How can a small protein grip a surface where greasy side chains lie among histidines and charged groups? It has to cover the nonpolar patches, leave polar atoms with partners or with water, and keep its own fold. The surface here belongs to a bacterial ParE-like toxin domain-containing protein, and the binder is a helical minibinder of 69 residues. All structures and binding outcomes below are computed, not measured.

Target sequence: MICGQAGVAIYKASHTFWACYRKLPRNIQQLADKKFELLKQNPRHPSLRLKKTGSHWAARINRDYRALAIEDGDMLIWVWIGKHDEYTRRLG

Starting binder: QAYEPSIGFLRRPLRALEQRASPRVARRGRRLLRRVENRRLSRAERARAKNELMQVLIDQAIKEEARNQ

Backbone model:
Amino acid sequence: MICGQAGVAIYKASHTFWACYRKLPRNIQQLADKKFELLKQNPRHPSLRLKKTGSHWAARINRDYRALAIEDGDMLIWVWIGKHDEYTRRLG
Amino acid sequence: QAYEPSIGFLRRPLRALEQRASPRVARRGRRLLRRVENRRLSRAERARAKNELMQVLIDQAIKEEARNQ
């Protein structure tokens, strides 16, 4: 009956995540760091908007930036961070 | 500090992708996973396949996020 066990979710970041992270403006890097600390403390914190969508999870950094993760067992592996409407970069 | 996923890391995300992506994208993902798992390929080739598969998963996720605007 007890649902919603505080997850034993382990958060890791892949090489591809860090490659994206290094390209971010410094203020966004700092905000991402704060959001990942919040994630460790309370993954249900409303400002994170942590949500599973199809094949992945997404979290909100701010209005313009998102981070994306993929599950691996009990882990979330963060694989990308960037602007919410990144599709224009894909057309380049 | 970068995490290096195991060989099996990408199977589950790929299965989830196959339920939502076009058949063409799903076939590419499966092909890449087979290369990741192919021990006859060099370590460098398998690493490249793994990175490509990761990019396929990321591209699909970005498409899904763009549709949610």

The starting binder lays its N-terminal loop and its first and third helices against the target's strands and neighboring loops. Each mutant carries two binder mutations and is compared with the parent sequence, meaning the best design so far. The parent stays the same unless a mutant beats it.

Ala16Pro with Asp59Val is predicted to diminish binding sharply. Ala16, in the first helix, rests on target Ser55, while Asp59, in the third, has no lasting partner. The mutant cannot be placed reliably on the target, perhaps because proline removes a backbone hydrogen-bond donor from a helix.

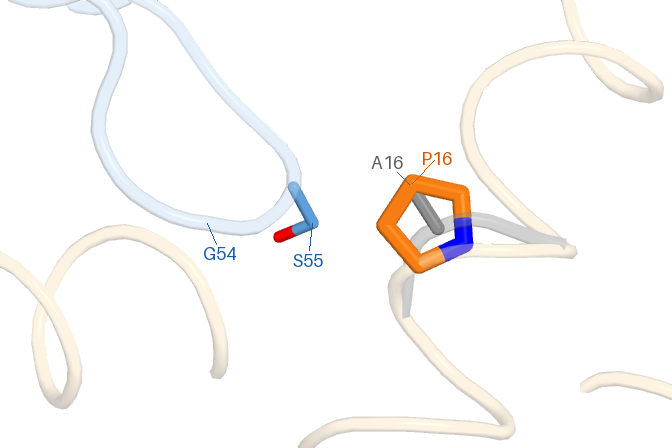
Ala16Pro overlaid on the parent's pose near target Gly54 and Ser55, with the old side chain gray, the new one orange and target residues blue. Each close-up shows one of several predicted models, with close polar atoms joined by dashes; the text goes by what most predictions agree on, which may be fewer bonds.

Glu4Trp with Ile58Asp scores far below the parent sequence. Glu4, in the opening loop, only grazes target His15, but Ile58, in the third helix, sits against target Val79 and Trp80. No dependable binding mode emerges, and the cost of burying a carboxylate on that nonpolar patch is a likely contributor.

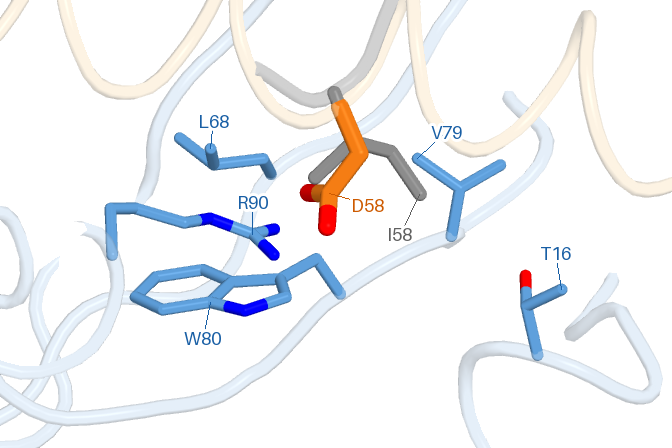
Ile58Asp overlaid on the parent's pose near target Leu68, Val79 and Trp80.

Leu17Glu with Gln55Met underperforms badly in silico, leaving the binder's placement uncertain. Leu17, in the first helix, merely brushes target Ser55, and the binder's Gln55 has no regular partner. Such sparse contacts do not explain the loss, though the leucine may support the binder's fold.

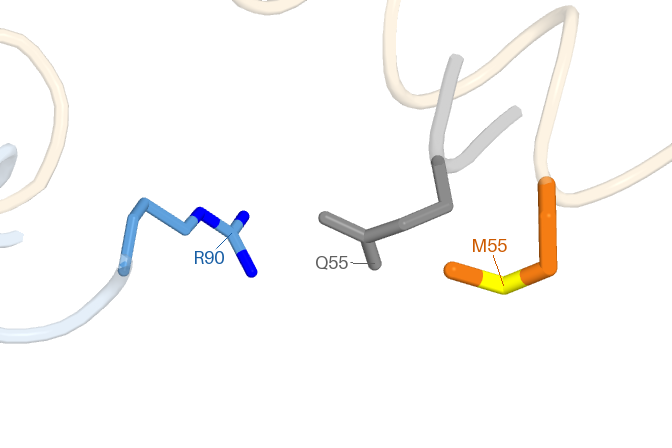
Gln55Met overlaid on the parent's pose near target Arg90.

Leu17Gln with Gln69Lys is predicted to be very damaging and yields no trustworthy arrangement. The terminal Gln69 lies against target His84, where a positive charge might fit poorly, but the repeated loss of Leu17 is also a suspect.

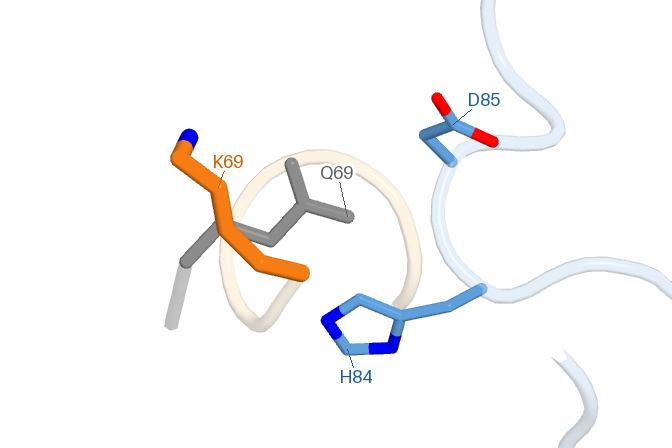
Gln69Lys overlaid on the parent's pose near target His84 and Asp85.

Leu17Asn with Glu65Thr scores below the parent, with the pose again unresolved. Glu65, in the third helix, hydrogen-bonds to target His56 and leans on Leu68, a reach threonine probably lacks. Each polar replacement of Leu17 has also accompanied a loss, suggesting a need for nonpolar character there.

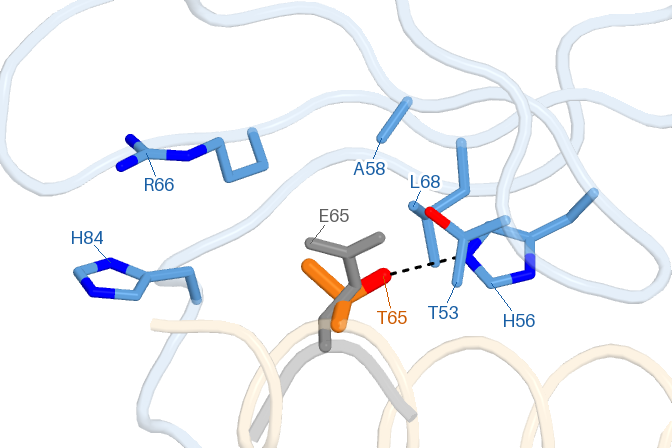
Glu65Thr near target His56, Arg66 and Leu68.

Phe9Val with Ala61Met is predicted to boost binding greatly. In the first helix, Phe9 meets target Asp72 and Ile77, whereas the smaller Val9 meets Asp72 and Ile70. In the third, Met61 keeps alanine's contact with target His56 and also reaches Ile70. Binder Pro5 settles onto target Ile77, and binder Arg12 forms a salt bridge with target Glu71, although close to the like-charged Lys52. Binder Ala16, Arg20 and Leu57 loosen their contacts. Closer nonpolar packing around target Ile70 plausibly explains the gain, though neither mutation can be credited alone. Both enter the parent sequence.

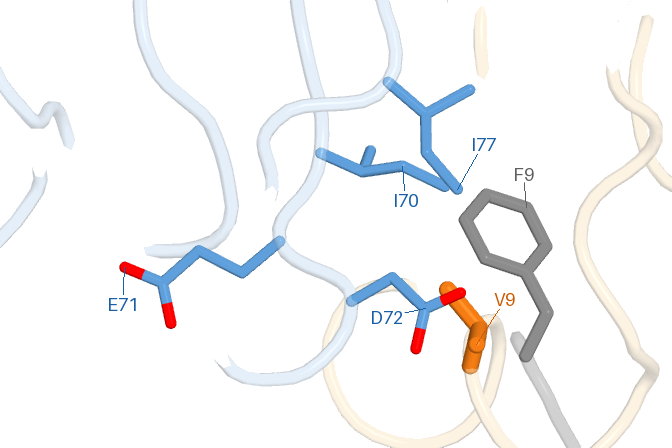
Phe9Val near target Ile70, Asp72 and Ile77.

Ala16Pro with Asp59Asn underperforms this new parent in silico. Pro16 lies more firmly on target Ser55 than alanine does, and Asn59 just reaches target Tyr87. The contacts reveal no penalty, so proline's strain on the helix is again a reasonable guess.

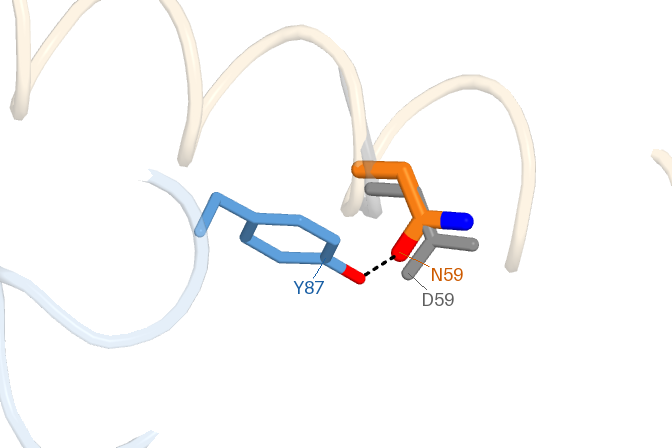
Asp59Asn near target Tyr87.

For Met61Tyr with Glu64Asp, the result falls far below the parent's score. Tyr61 still meets target His56 and Ile70, and Asp64, like the glutamate, only skims His56. However, binder Val9 leaves target Ile70 and the Arg12 salt bridge disappears. A rigid ring may displace the neighboring helix where flexible methionine fits.

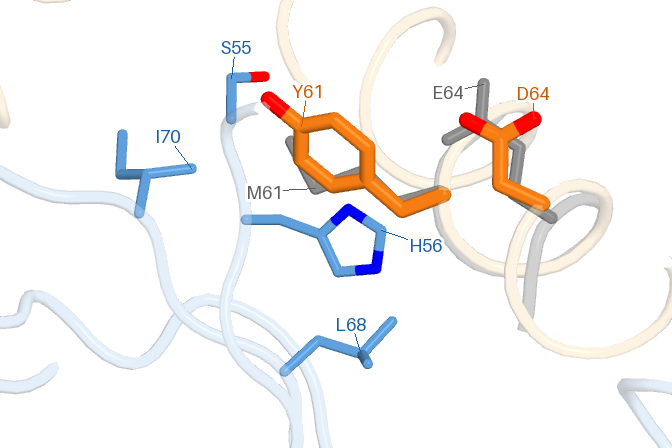
Met61Tyr and Glu64Asp near target His56, Leu68 and Ile70.

Met54Phe with Glu65Ala is predicted to be severely damaging. In the third helix, Phe54 retains methionine's contact with target Val79 and adds Ser14 and Thr16. Ala65, however, gives up hydrogen bonds to target Thr53 and His56 and packing on Leu68, touching Tyr87 instead. Binder Pro5 also leaves target Ile77. The added contacts apparently cannot compensate.

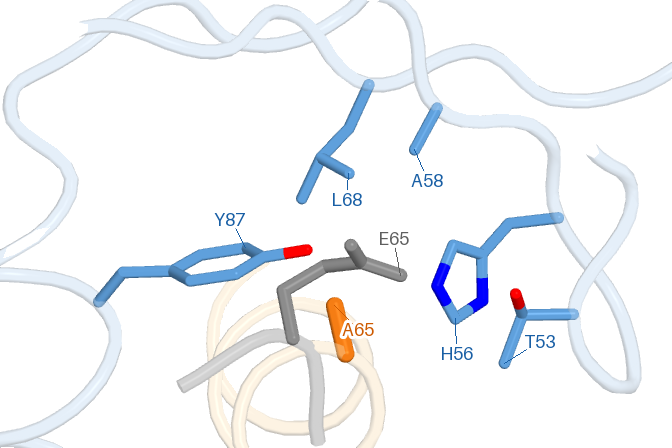
Glu65Ala near target Thr53, His56, Leu68 and Tyr87.

Glu4Asp with Pro13Ala outperforms the parent in silico. Asp4 keeps the hydrogen bond to the backbone of target His15, adds one to its side chain and nestles against it. Binder Ala13 gives up proline's faint contacts with target Ser55 and Ile70, and binder Arg12 moves away from target Glu71 and Lys52. The shorter acid may fit better, or alanine may steady the first helix. Both mutations join the parent sequence.

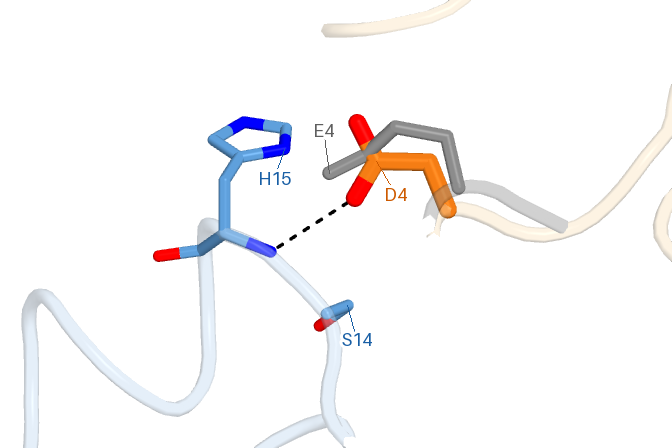
Glu4Asp near target Ser14 and His15.

Ser6Pro with Arg20Gly is predicted to be tolerated, with little net change. Pro6, in the opening loop, newly grazes target Asp72. Gly20 loses arginine's contact with target Gly54, while binder Leu17 comes to rest on target Ser55. Binder Asp4 also releases target His15, so that interaction seems dispensable here.

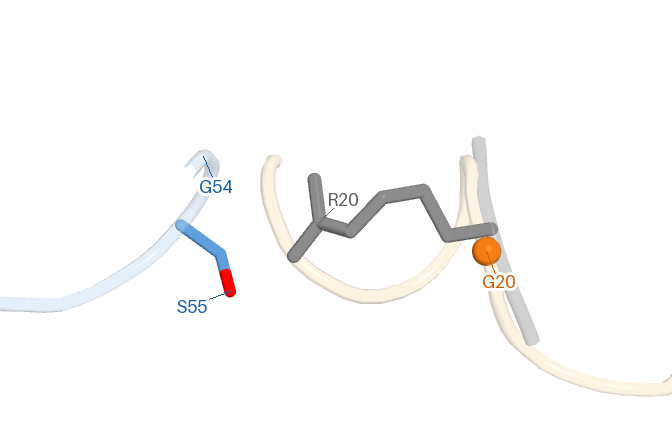
Arg20Gly near target Gly54 and Ser55.

Gln1Asn with Ala16Ile scores about level with the parent. Either amide at the binder's tip scarcely touches target Ala13 and Trp18, and Ile16 rests on target Ser55 as alanine does. New contacts from binder Lys63 to target Leu91 and binder Asn68 to target Thr53 bring no evident gain. Position 16 seems to have room, which suggests proline's trouble is not its size.

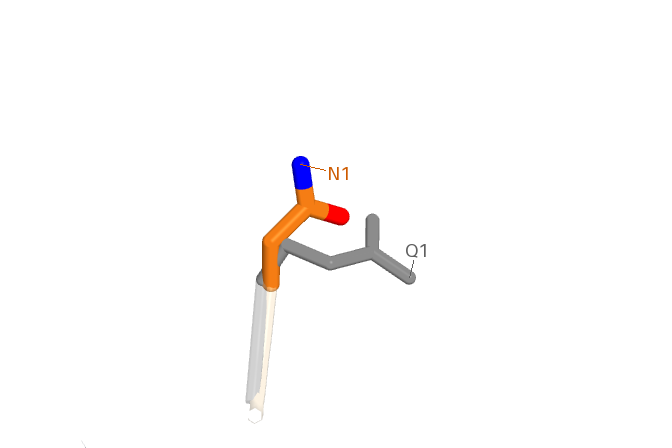
Gln1Asn, with no target residue close enough to be drawn.

Leu10Arg with Glu64Phe is predicted to diminish binding greatly. Arg10 loses leucine's light touch on target Ile70, Phe64 presses onto target Thr53 and His56, and binder Asp4 releases target His15. The cause is unclear, but the charge may disturb the first helix's packing, or the ring may crowd a polar edge.

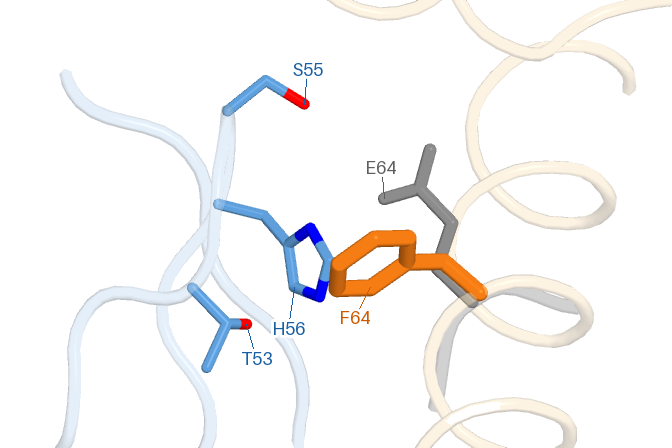
Glu64Phe near target Thr53, Ser55 and His56.

Met54Tyr with Met61Leu underperforms by a wide margin in silico. Tyr54 leaves target Val79 for Ser14, His15 and Thr16, while binder Asp4 loses its hold on His15. Leu61 retains target His56 but no longer reaches Ile70. Methionine's long, unbranched chain may suit both spots better than a ring or a branch.

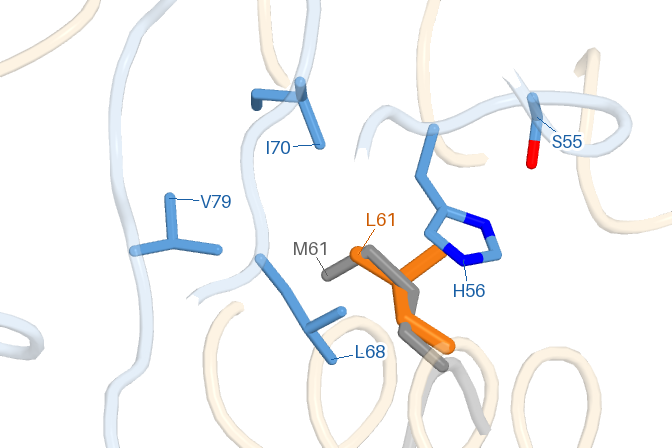
Met61Leu near target His56, Leu68 and Ile70.

Lys63Glu with Ala66Asp is predicted to be roughly neutral. Glu63 loses lysine's contact with target Tyr87, and binder Ile62 loses it too. Asp66 skims target His84, Asp85 and Glu86, where alanine skims His84 and Thr88. This side of the third helix is probably wet enough to accommodate extra charge.

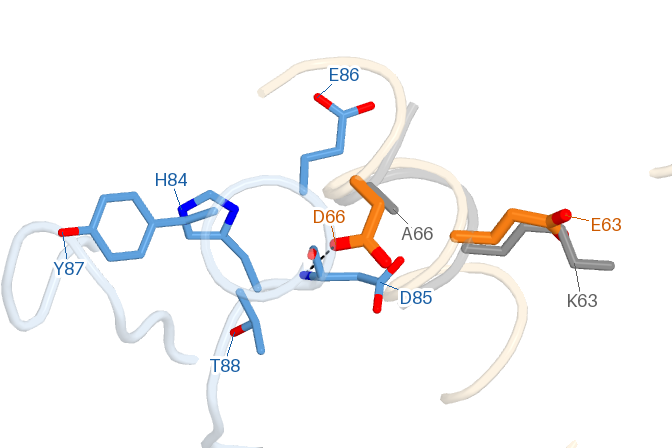
Ala66Asp and Lys63Glu near target His84, Asp85, Glu86 and Tyr87.

Ile58Phe with Glu65Ile scores far below the parent sequence. Phe58 keeps target Val79 but trades Thr16 and Trp80 for Ile70. Ile65 meets target Ala58, Arg66 and Leu68 but cannot hydrogen-bond to His56. Binder Met61 gains target Leu68, yet binder Met54 loses Val79 and binder Tyr3 its bond to Asp72. Extra hydrophobicity appears to be a poor substitute for shape and polar pairing.

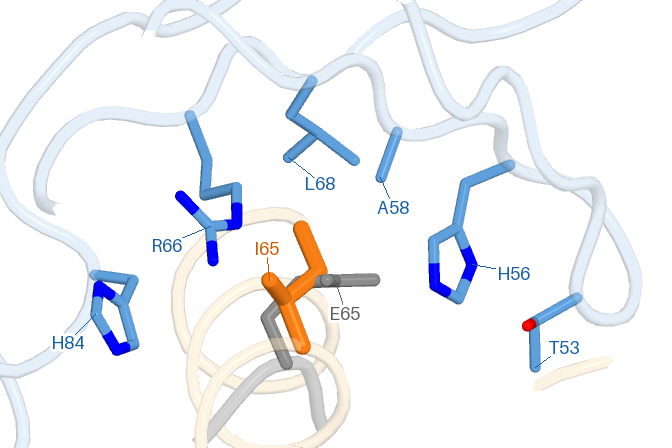
Glu65Ile near target His56, Ala58, Arg66 and Leu68.

Arg20Asn with Ile58Arg is predicted to be highly damaging. Asn20 leaves target Gly54, and Arg58 keeps only target Trp80, losing Thr16 and Val79. Since the Gly54 contact was lost earlier without net harm, a charge at position 58 is the likelier cause.

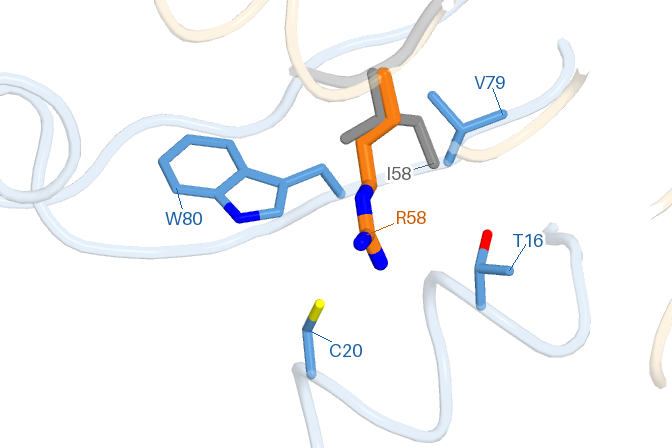
Ile58Arg near target Thr16, Val79 and Trp80.

Asn51Tyr with Lys63Val performs much like the parent in silico. In the third helix, Tyr51 lies on target Thr16, where asparagine only brushes His15, and Val63 exchanges target Tyr87 for a glancing touch on Leu91. Binder Met61 adds target Leu68 and Val79. These gains and losses may be minor or may cancel.

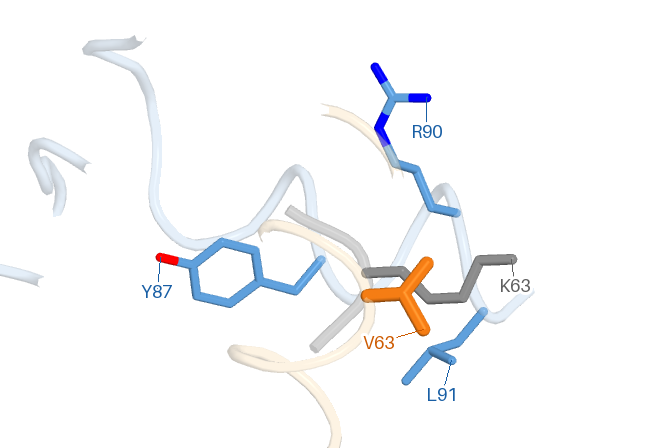
Lys63Val near target Tyr87, Arg90 and Leu91.

Pro5Val with Glu65Ala is predicted to diminish binding steeply. Val5 keeps target Ile77 but loses proline's contact with Ile70, and binder Asp4 releases target His15. Ala65 again abandons target His56 and Leu68 for Tyr87, while binder Lys63 gains target Leu91. Every replacement of Glu65 accompanies a loss, pointing to its hydrogen bond as important, though the loop may contribute here too.

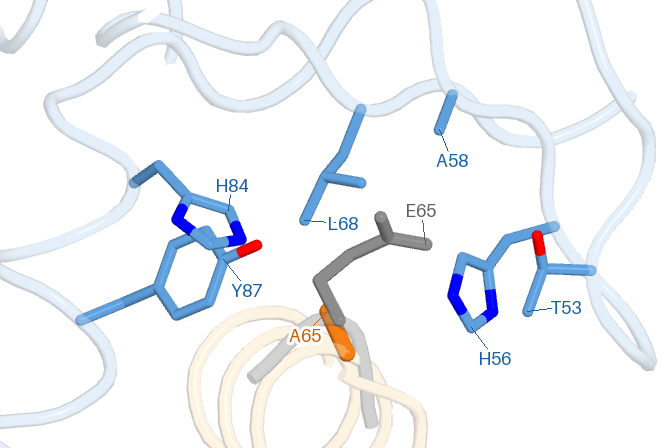
Glu65Ala near target His56, Leu68 and Tyr87.

The best design overall carries Glu4Asp, Phe9Val, Pro13Ala and Ala61Met. It scores far above the starting binder, and its interface is predicted with confidence.

Final binder: QAYDPSIGVLRRALRALEQRASPRVARRGRRLLRRVENRRLSRAERARAKNELMQVLIDQMIKEEARNQ

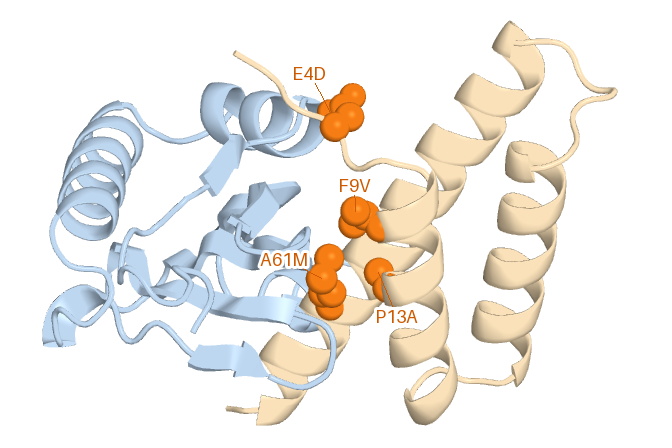
The final complex, with the target pale blue, the binder pale orange and side chains that differ from the start as orange spheres.

Because the mutations come in pairs, lessons about single positions remain inferences. The predictions favor a closely fitted nonpolar center: compact Val9 and flexible Met61 on target Ile70, Pro5 on target Ile70 and Ile77, Met54 on target Val79, and Ile58 on target Val79 and Trp80, with binder Ile62 alongside. Around it they favor well-placed hydrogen bonds, above all from binder Glu65 to target His56. Binder Asp4 pairs with target His15, though less indispensably, and binder Tyr3, never varied, lies on target Lys12, Met75 and Ile77 while bonding to Asp72 and the backbone of Ala13.

Binder positions 1, 6, 20, 51, 63 and 66 appear forgiving. The predictions argue against charge at 58, aromatic rings at 54, 58 or 61, short or nonpolar replacements for Glu65, proline at 16 and polar residues at 17. On this target, they favor side chains of fitting shape and reach over added bulk.